# Side-chain swaps in a minibinder for START domain-containing protein 10

Target, START domain-containing protein 10: MEKLAASTEPQGPRPVLGRESVQVPDDQDFRSFRSECEAEVGWNLTYSRAGVSVWVQAVEMDRTLHKIKCRMECCDVPAETLYDVLHDIEYRKKWDSNVIETFDIARLTVNADVGYYSWRCPKPLKNRDVITLRSWLPMGADYIIMNYSVKHPKYPPRKDLVRAVSIQTGYLIQSTGPKSCVITYLAQVDPKGSLPKWVVNKSSQFLAPKAMKKMYKACLKYPEWKQKHLPHFKPWLHPEQSPLPSLALSELSVQHADSLENIDESAVAESREERMGGAGGEGSDDDTSLT

Starting minibinder: MSLKEKLQKVKNKLFRFRGDSAKEIRKMAFIAASSYDLIALKSGNYEEVIKEARKLLEDAKKSGKFSEKFIEALEIVLRILEKIIEQHLKNQ

Every structure and outcome here is predicted by computer, with nothing measured in the lab.

## Round 1: L41W

Q: What does L41W, on binder helix 2, do to the starting design?

A: Predicted binding is much weaker. L41 rests against target V24 and L249, whereas the tryptophan variant cannot be placed reliably on the target. Its double ring may be too bulky here. The starting design remains the reference, the best design so far.

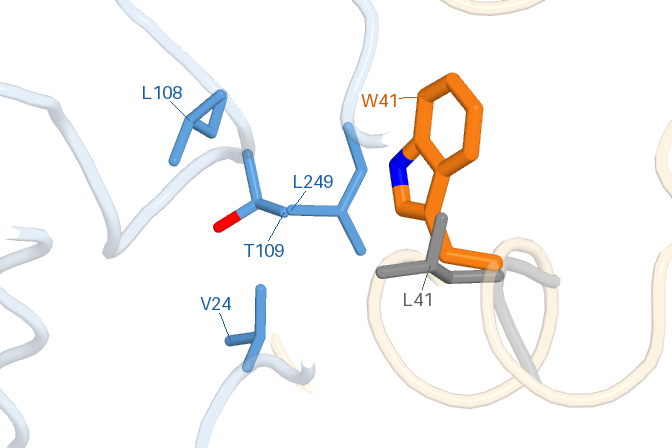
L41W laid onto the reference pose near target V24, L108, T109 and L249, with the old side chain gray, the new one orange and target residues blue. Dashes in these pictures mark polar contacts in a single prediction; the text counts only contacts that most of the models share.

## Round 2: S34G and I76R

Q: How does S34G on helix 2 fare alongside I76R on helix 4?

A: The pair greatly weakens predicted binding and is dropped. In the reference, S34 touches target N111 and I76 touches target E240. Arginine could in principle pair with that glutamate, but no trustworthy pose emerges to show it. Either swap could be responsible.

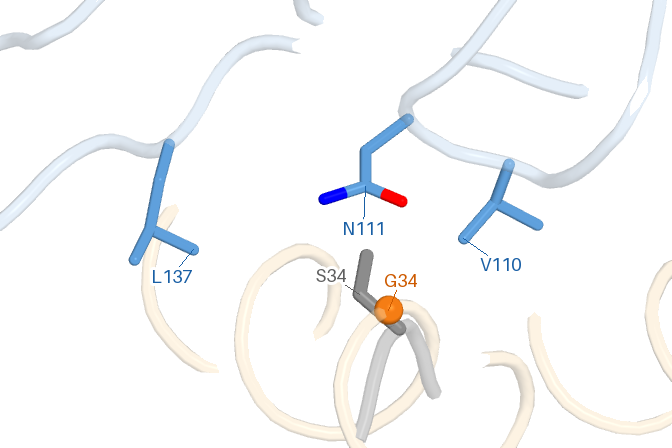
S34G with target V110, N111 and L137.

## Round 3: K27L

Q: What happens with K27L on helix 2?

A: Predicted binding becomes far weaker, so K27 stays. The lysine lies against target P138 and hydrogen-bonds to the backbone of target G140. Leucine offers hydrocarbon but no side-chain donor, so losing that bond is a plausible cause, although the variant's own contacts are uncertain.

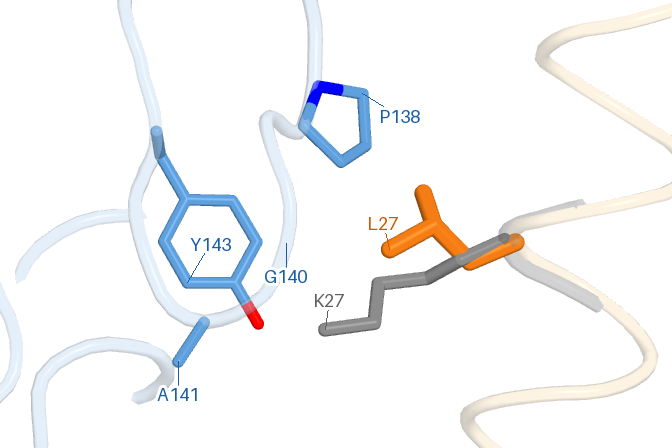
K27L laid onto the reference pose beside target P138, G140, A141 and Y143.

## Round 4: R26I and N91E

Q: What comes of combining R26I on helix 2 with N91E on helix 4?

A: The result is much weaker predicted binding, and neither swap is kept. R26 hydrogen-bonds to target H238 and forms a salt bridge, a pairing of opposite charges, with target E240. N91 touches target A248. The variant has no dependable placement, perhaps because isoleucine can replace neither polar link, though the added glutamate may also matter.

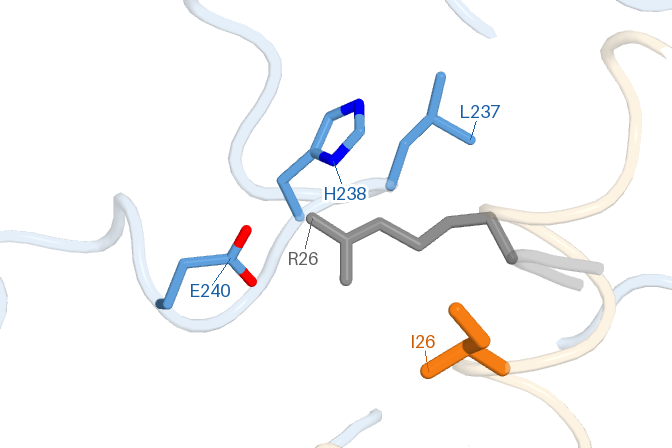
R26I overlaid on the reference pose with target L237, H238 and E240.

## Round 5: S34G and I76L

Q: What if S34G is paired with I76L?

A: Predicted binding is again far weaker, and the reference stands. The model is too unsure of the complex to say what becomes of the contacts with target N111 and E240. Leucine is a mild substitute for isoleucine, so suspicion falls on glycine, which removes a side chain and tends to loosen helices.

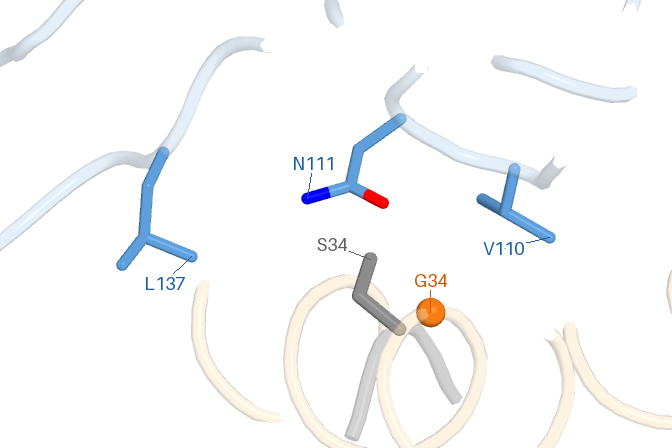
S34G beside target V110, N111 and L137.

## Round 6: I76L and I84V

Q: How do I76L and I84V, both on helix 4, play out?

A: Predicted binding is stronger, and this becomes the reference. L76 touches target E240 as isoleucine does. The smaller V84 keeps target R107 and T109 but lets go of V110.

Nearby, binder I80 gains target R107, binder L81 picks up target V110, and binder Q87 reaches target A248. Packing is lost between binder K23 and target E80, and between binder L41 and target L249. Helix 4 may be settling differently, though neither swap can be credited alone.

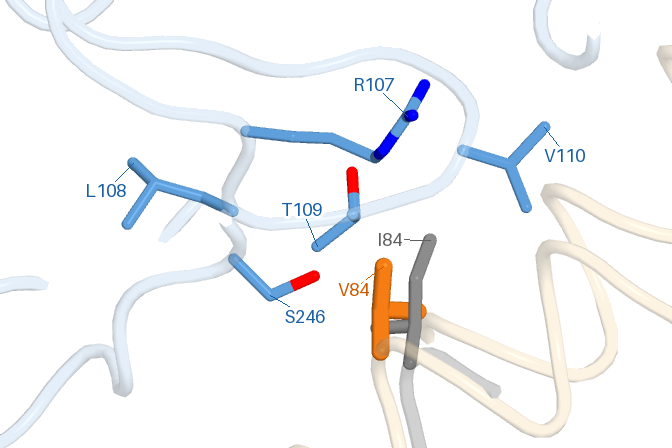
I84V among target R107, L108, T109, V110 and S246.

## Round 7: K42R and K83I

Q: What is the effect of K42R on helix 2 plus K83I on helix 4?

A: They make predicted binding much weaker, so both lysines remain. K42 forms a salt bridge with target D26, while K83 only grazes target S246. Arginine preserves the charge at 42 and isoleucine removes it at 83. The old contacts do not readily explain so large a loss, and the variant yields no reliable new ones.

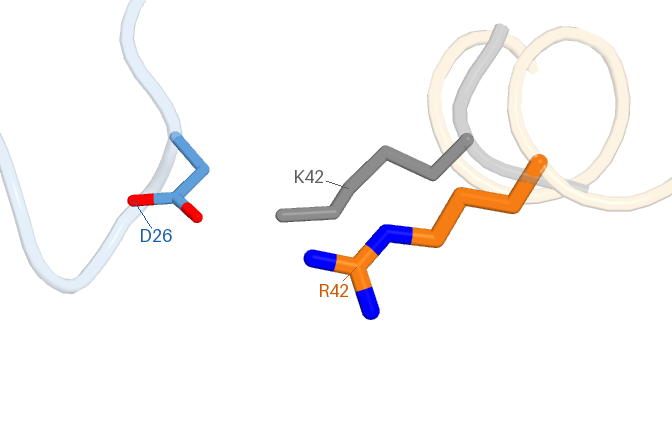
K42R laid onto the reference pose next to target D26.

## Round 8: H88F and N91D

Q: Where do H88F and N91D, near the end of helix 4, take the design?

A: Predicted binding weakens sharply, and both are discarded. In the reference, H88 hydrogen-bonds to the target backbone at L108 and L249 and nestles against A248 and L249. Binder N91 touches target A248 and hydrogen-bonds to target E251.

Phenylalanine cannot make histidine's hydrogen bonds, and aspartate may repel E251. With the variant's position unresolved, both explanations remain open.

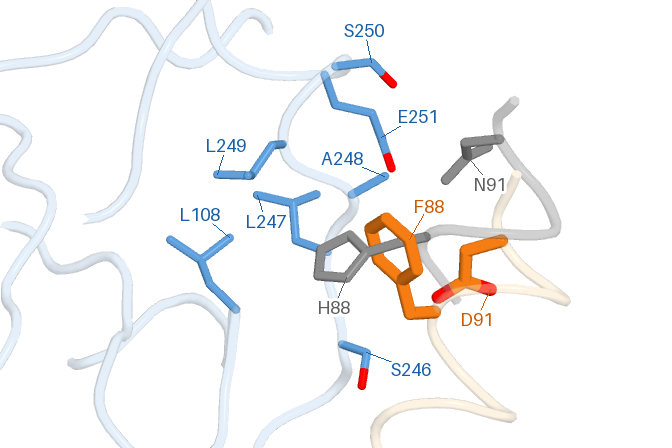
H88F and N91D with target residues including L108, A248, L249 and E251.

## Round 9: S34G and L76I

Q: What does S34G do when L76I restores the original isoleucine?

A: Predicted binding is far weaker, leaving the reference unchanged. S34 and L76 meet target N111 and E240 respectively, but their replacements cannot be located with confidence. S34G has now fared badly with arginine, leucine and isoleucine at 76, which points to the glycine as the likely problem.

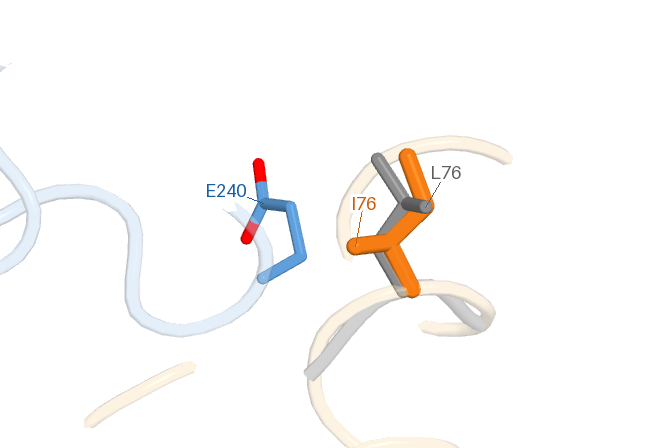
L76I overlaid on the reference pose beside target E240.

## Round 10: R79K

Q: How does the design respond to R79K on helix 4?

A: Predicted binding strengthens, and K79 joins the reference. Neither the arginine nor the lysine holds a steady target contact here, and both are positive. Elsewhere, binder K23 regains its packing against target E80, while binder H88 loses its hydrogen bond and packing with target L249. These shifts give no clear reason for the gain.

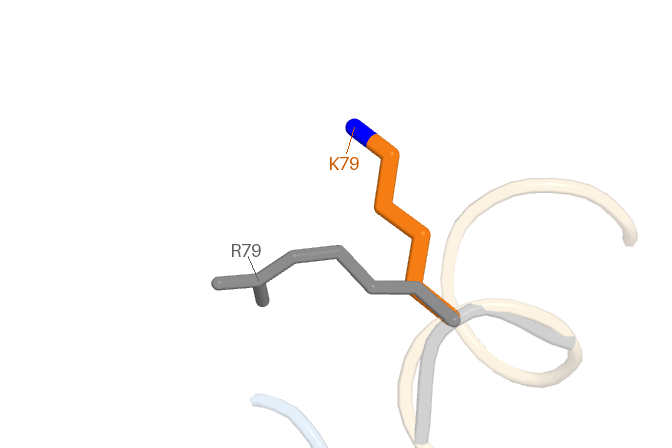
R79K, with no target residue close enough to be drawn.

## Round 11: F30N and D37Y

Q: What follows from F30N and D37Y, both on helix 2?

A: Much weaker predicted binding follows, and neither is retained. F30 sits among target V110, N111, W136, P138 and P239, a largely nonpolar patch. Binder D37 lies against target T109 and V110 and hydrogen-bonds to the V110 backbone.

No convincing complex emerges. Small, polar asparagine probably covers the patch poorly, and tyrosine may be too large to reproduce aspartate's bond, but their effects cannot be separated.

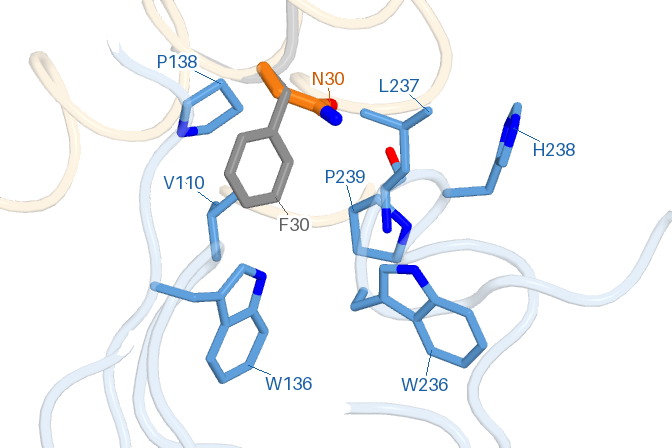
F30N laid onto the reference pose amid target residues including V110, W136, P138 and P239.

## Round 12: H88I

Q: What does H88I on helix 4 do by itself?

A: It leaves predicted binding far weaker, so H88 stays. Histidine hydrogen-bonds to the backbone of target L108 and touches target A248, while the isoleucine variant has no clear binding position. Like phenylalanine in round 8, isoleucine lacks polar side-chain atoms, suggesting that this site needs a hydrogen-bonding partner.

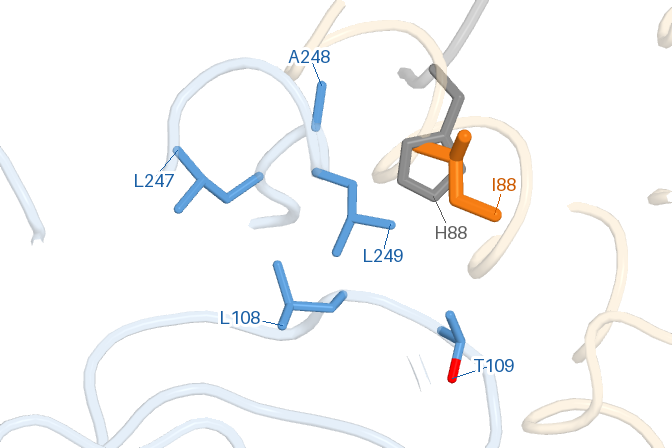
H88I overlaid on the reference pose near target L108, T109, L247, A248 and L249.

## Round 13: R26M and D37S

Q: How do the helix 2 swaps R26M and D37S fare?

A: Predicted binding is much weaker, and the reference holds. Methionine is long and flexible but lacks the charged tip that links R26 to target H238 and E240. Serine may be too short to reach the target V110 backbone as D37 does. Either loss could matter, and the new pose is too uncertain to tell.

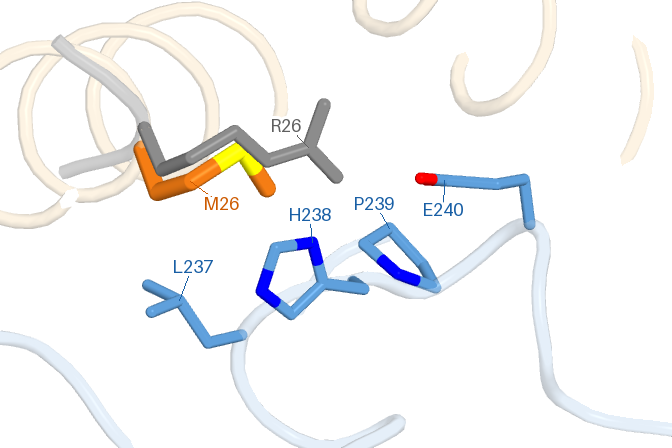
R26M laid onto the reference pose with target L237, H238, P239 and E240.

## Round 14: S34K and L38F

Q: What happens when helix 2 takes S34K and L38F?

A: Predicted binding is about the same, so the swaps are not adopted. Where serine touches only target N111, K34 also reaches target V110 and L137 and forms a salt bridge with D27. Binder F38 keeps leucine's contact with target D26 and adds V24.

However, binder K42 loses its salt bridge to target D26, and binder N91 its hydrogen bond to target E251. Larger side chains seem to fit, but the gains and losses may cancel.

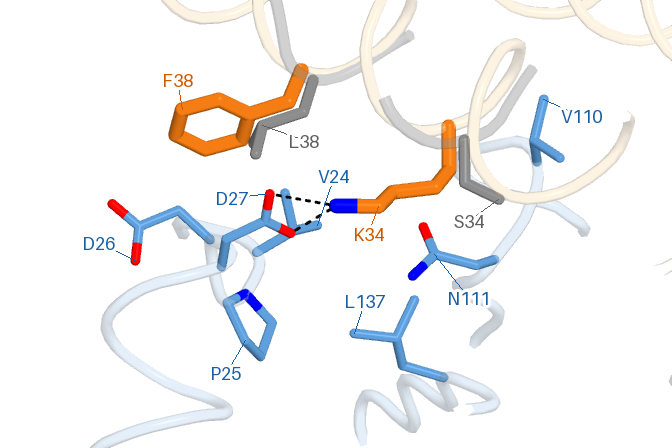
S34K and L38F with target residues including V24, D26, D27, V110, N111 and L137.

## Round 15: F30W and I80V

Q: What results from F30W on helix 2 with I80V on helix 4?

A: Predicted binding turns far weaker, and both are set aside. F30 occupies the patch around target W136 and P138, and binder I80 leans on target R107, P239 and E240. Tryptophan might crowd the first site, or valine underfill the second. Without a credible pose, neither can be singled out.

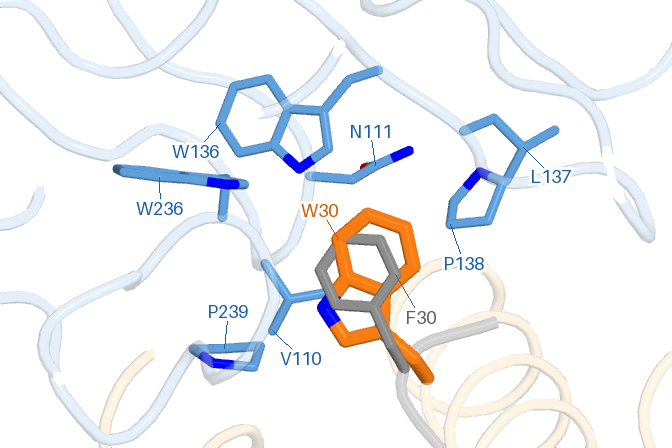
F30W among target residues including V110, N111, W136, P138 and P239.

## Round 16: I31T and E48K

Q: What do I31T on helix 2 and E48K on helix 3 bring?

A: They bring stronger predicted binding and a new reference. I31 rests on target P138, whereas the smaller, polar T31 just brushes L137 and P138. Binder position 48 has no lasting target contact with either residue.

Elsewhere, binder K13 gains a salt bridge to target D27, and binder S34 and L38 gain target V110 and V24 respectively. Binder L76 and I80 lose target E240, and binder V77 loses target P239. A small shift in seating or the more positive charge might help, but neither swap is tested alone.

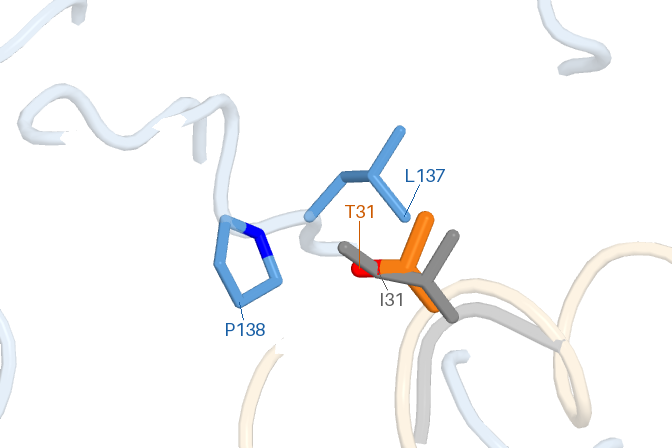
I31T beside target L137 and P138.

## Round 17: T31Q and L76I

Q: How does T31Q on helix 2 combine with L76I on helix 4?

A: Predicted binding is essentially unchanged, and the reference stays. Like threonine, Q31 only skims target L137 and P138, and neither residue at binder position 76 holds a steady contact. Binder Q87 gains a hydrogen bond to target R107 without evident benefit. Both swapped positions appear peripheral in this pose.

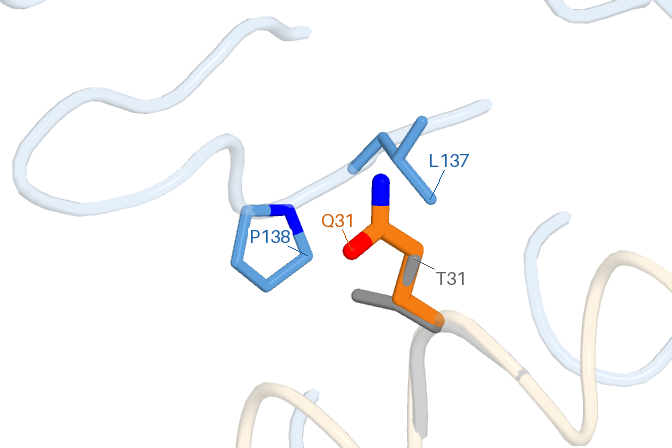
T31Q beside target L137 and P138.

## The final design

The best design comes from round 16 and carries I31T, E48K, I76L, R79K and I84V. Its predicted binding is far stronger than the starting design's, and its interface is modelled with confidence.

Final sequence: MSLKEKLQKVKNKLFRFRGDSAKEIRKMAFTAASSYDLIALKSGNYEKVIKEARKLLEDAKKSGKFSEKFIEALELVLKILEKVIEQHLKNQ

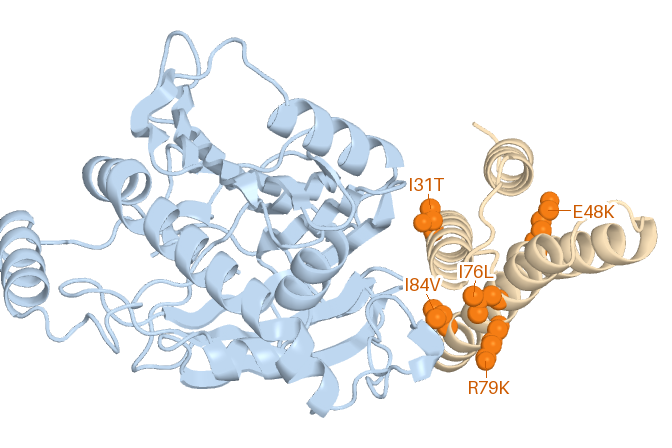
The whole final complex, with the target pale blue, the binder pale orange and side chains that differ from the start as orange spheres.

## What this target wants from a binder

The predictions favor a nonpolar center edged by polar links, supplied mainly by helices 2 and 4. Binder F30 covers the patch around target V110, W136, P138 and P239, supported by the aliphatic A33, I80 and V84.

Around that center, the models favor hydrogen bonds to the target backbone: binder K27 to G140, D37 to V110 and H88 to L108. The evidence is clearest for K27 and H88, where a lone nonpolar swap greatly weakens predicted binding. Positive side chains suit the acidic rim, with binder K13, K23, R26 and K42 pairing with target D27, E80, E240 and D26 respectively.

The predictions argue against tryptophan at binder position 41 and, very probably, glycine at 34. Replacing R26, F30 or D37 also looks risky, although those are only tested in pairs. The modelled gains come from conservative or peripheral swaps that leave the central phenylalanine and its surrounding polar anchors in place.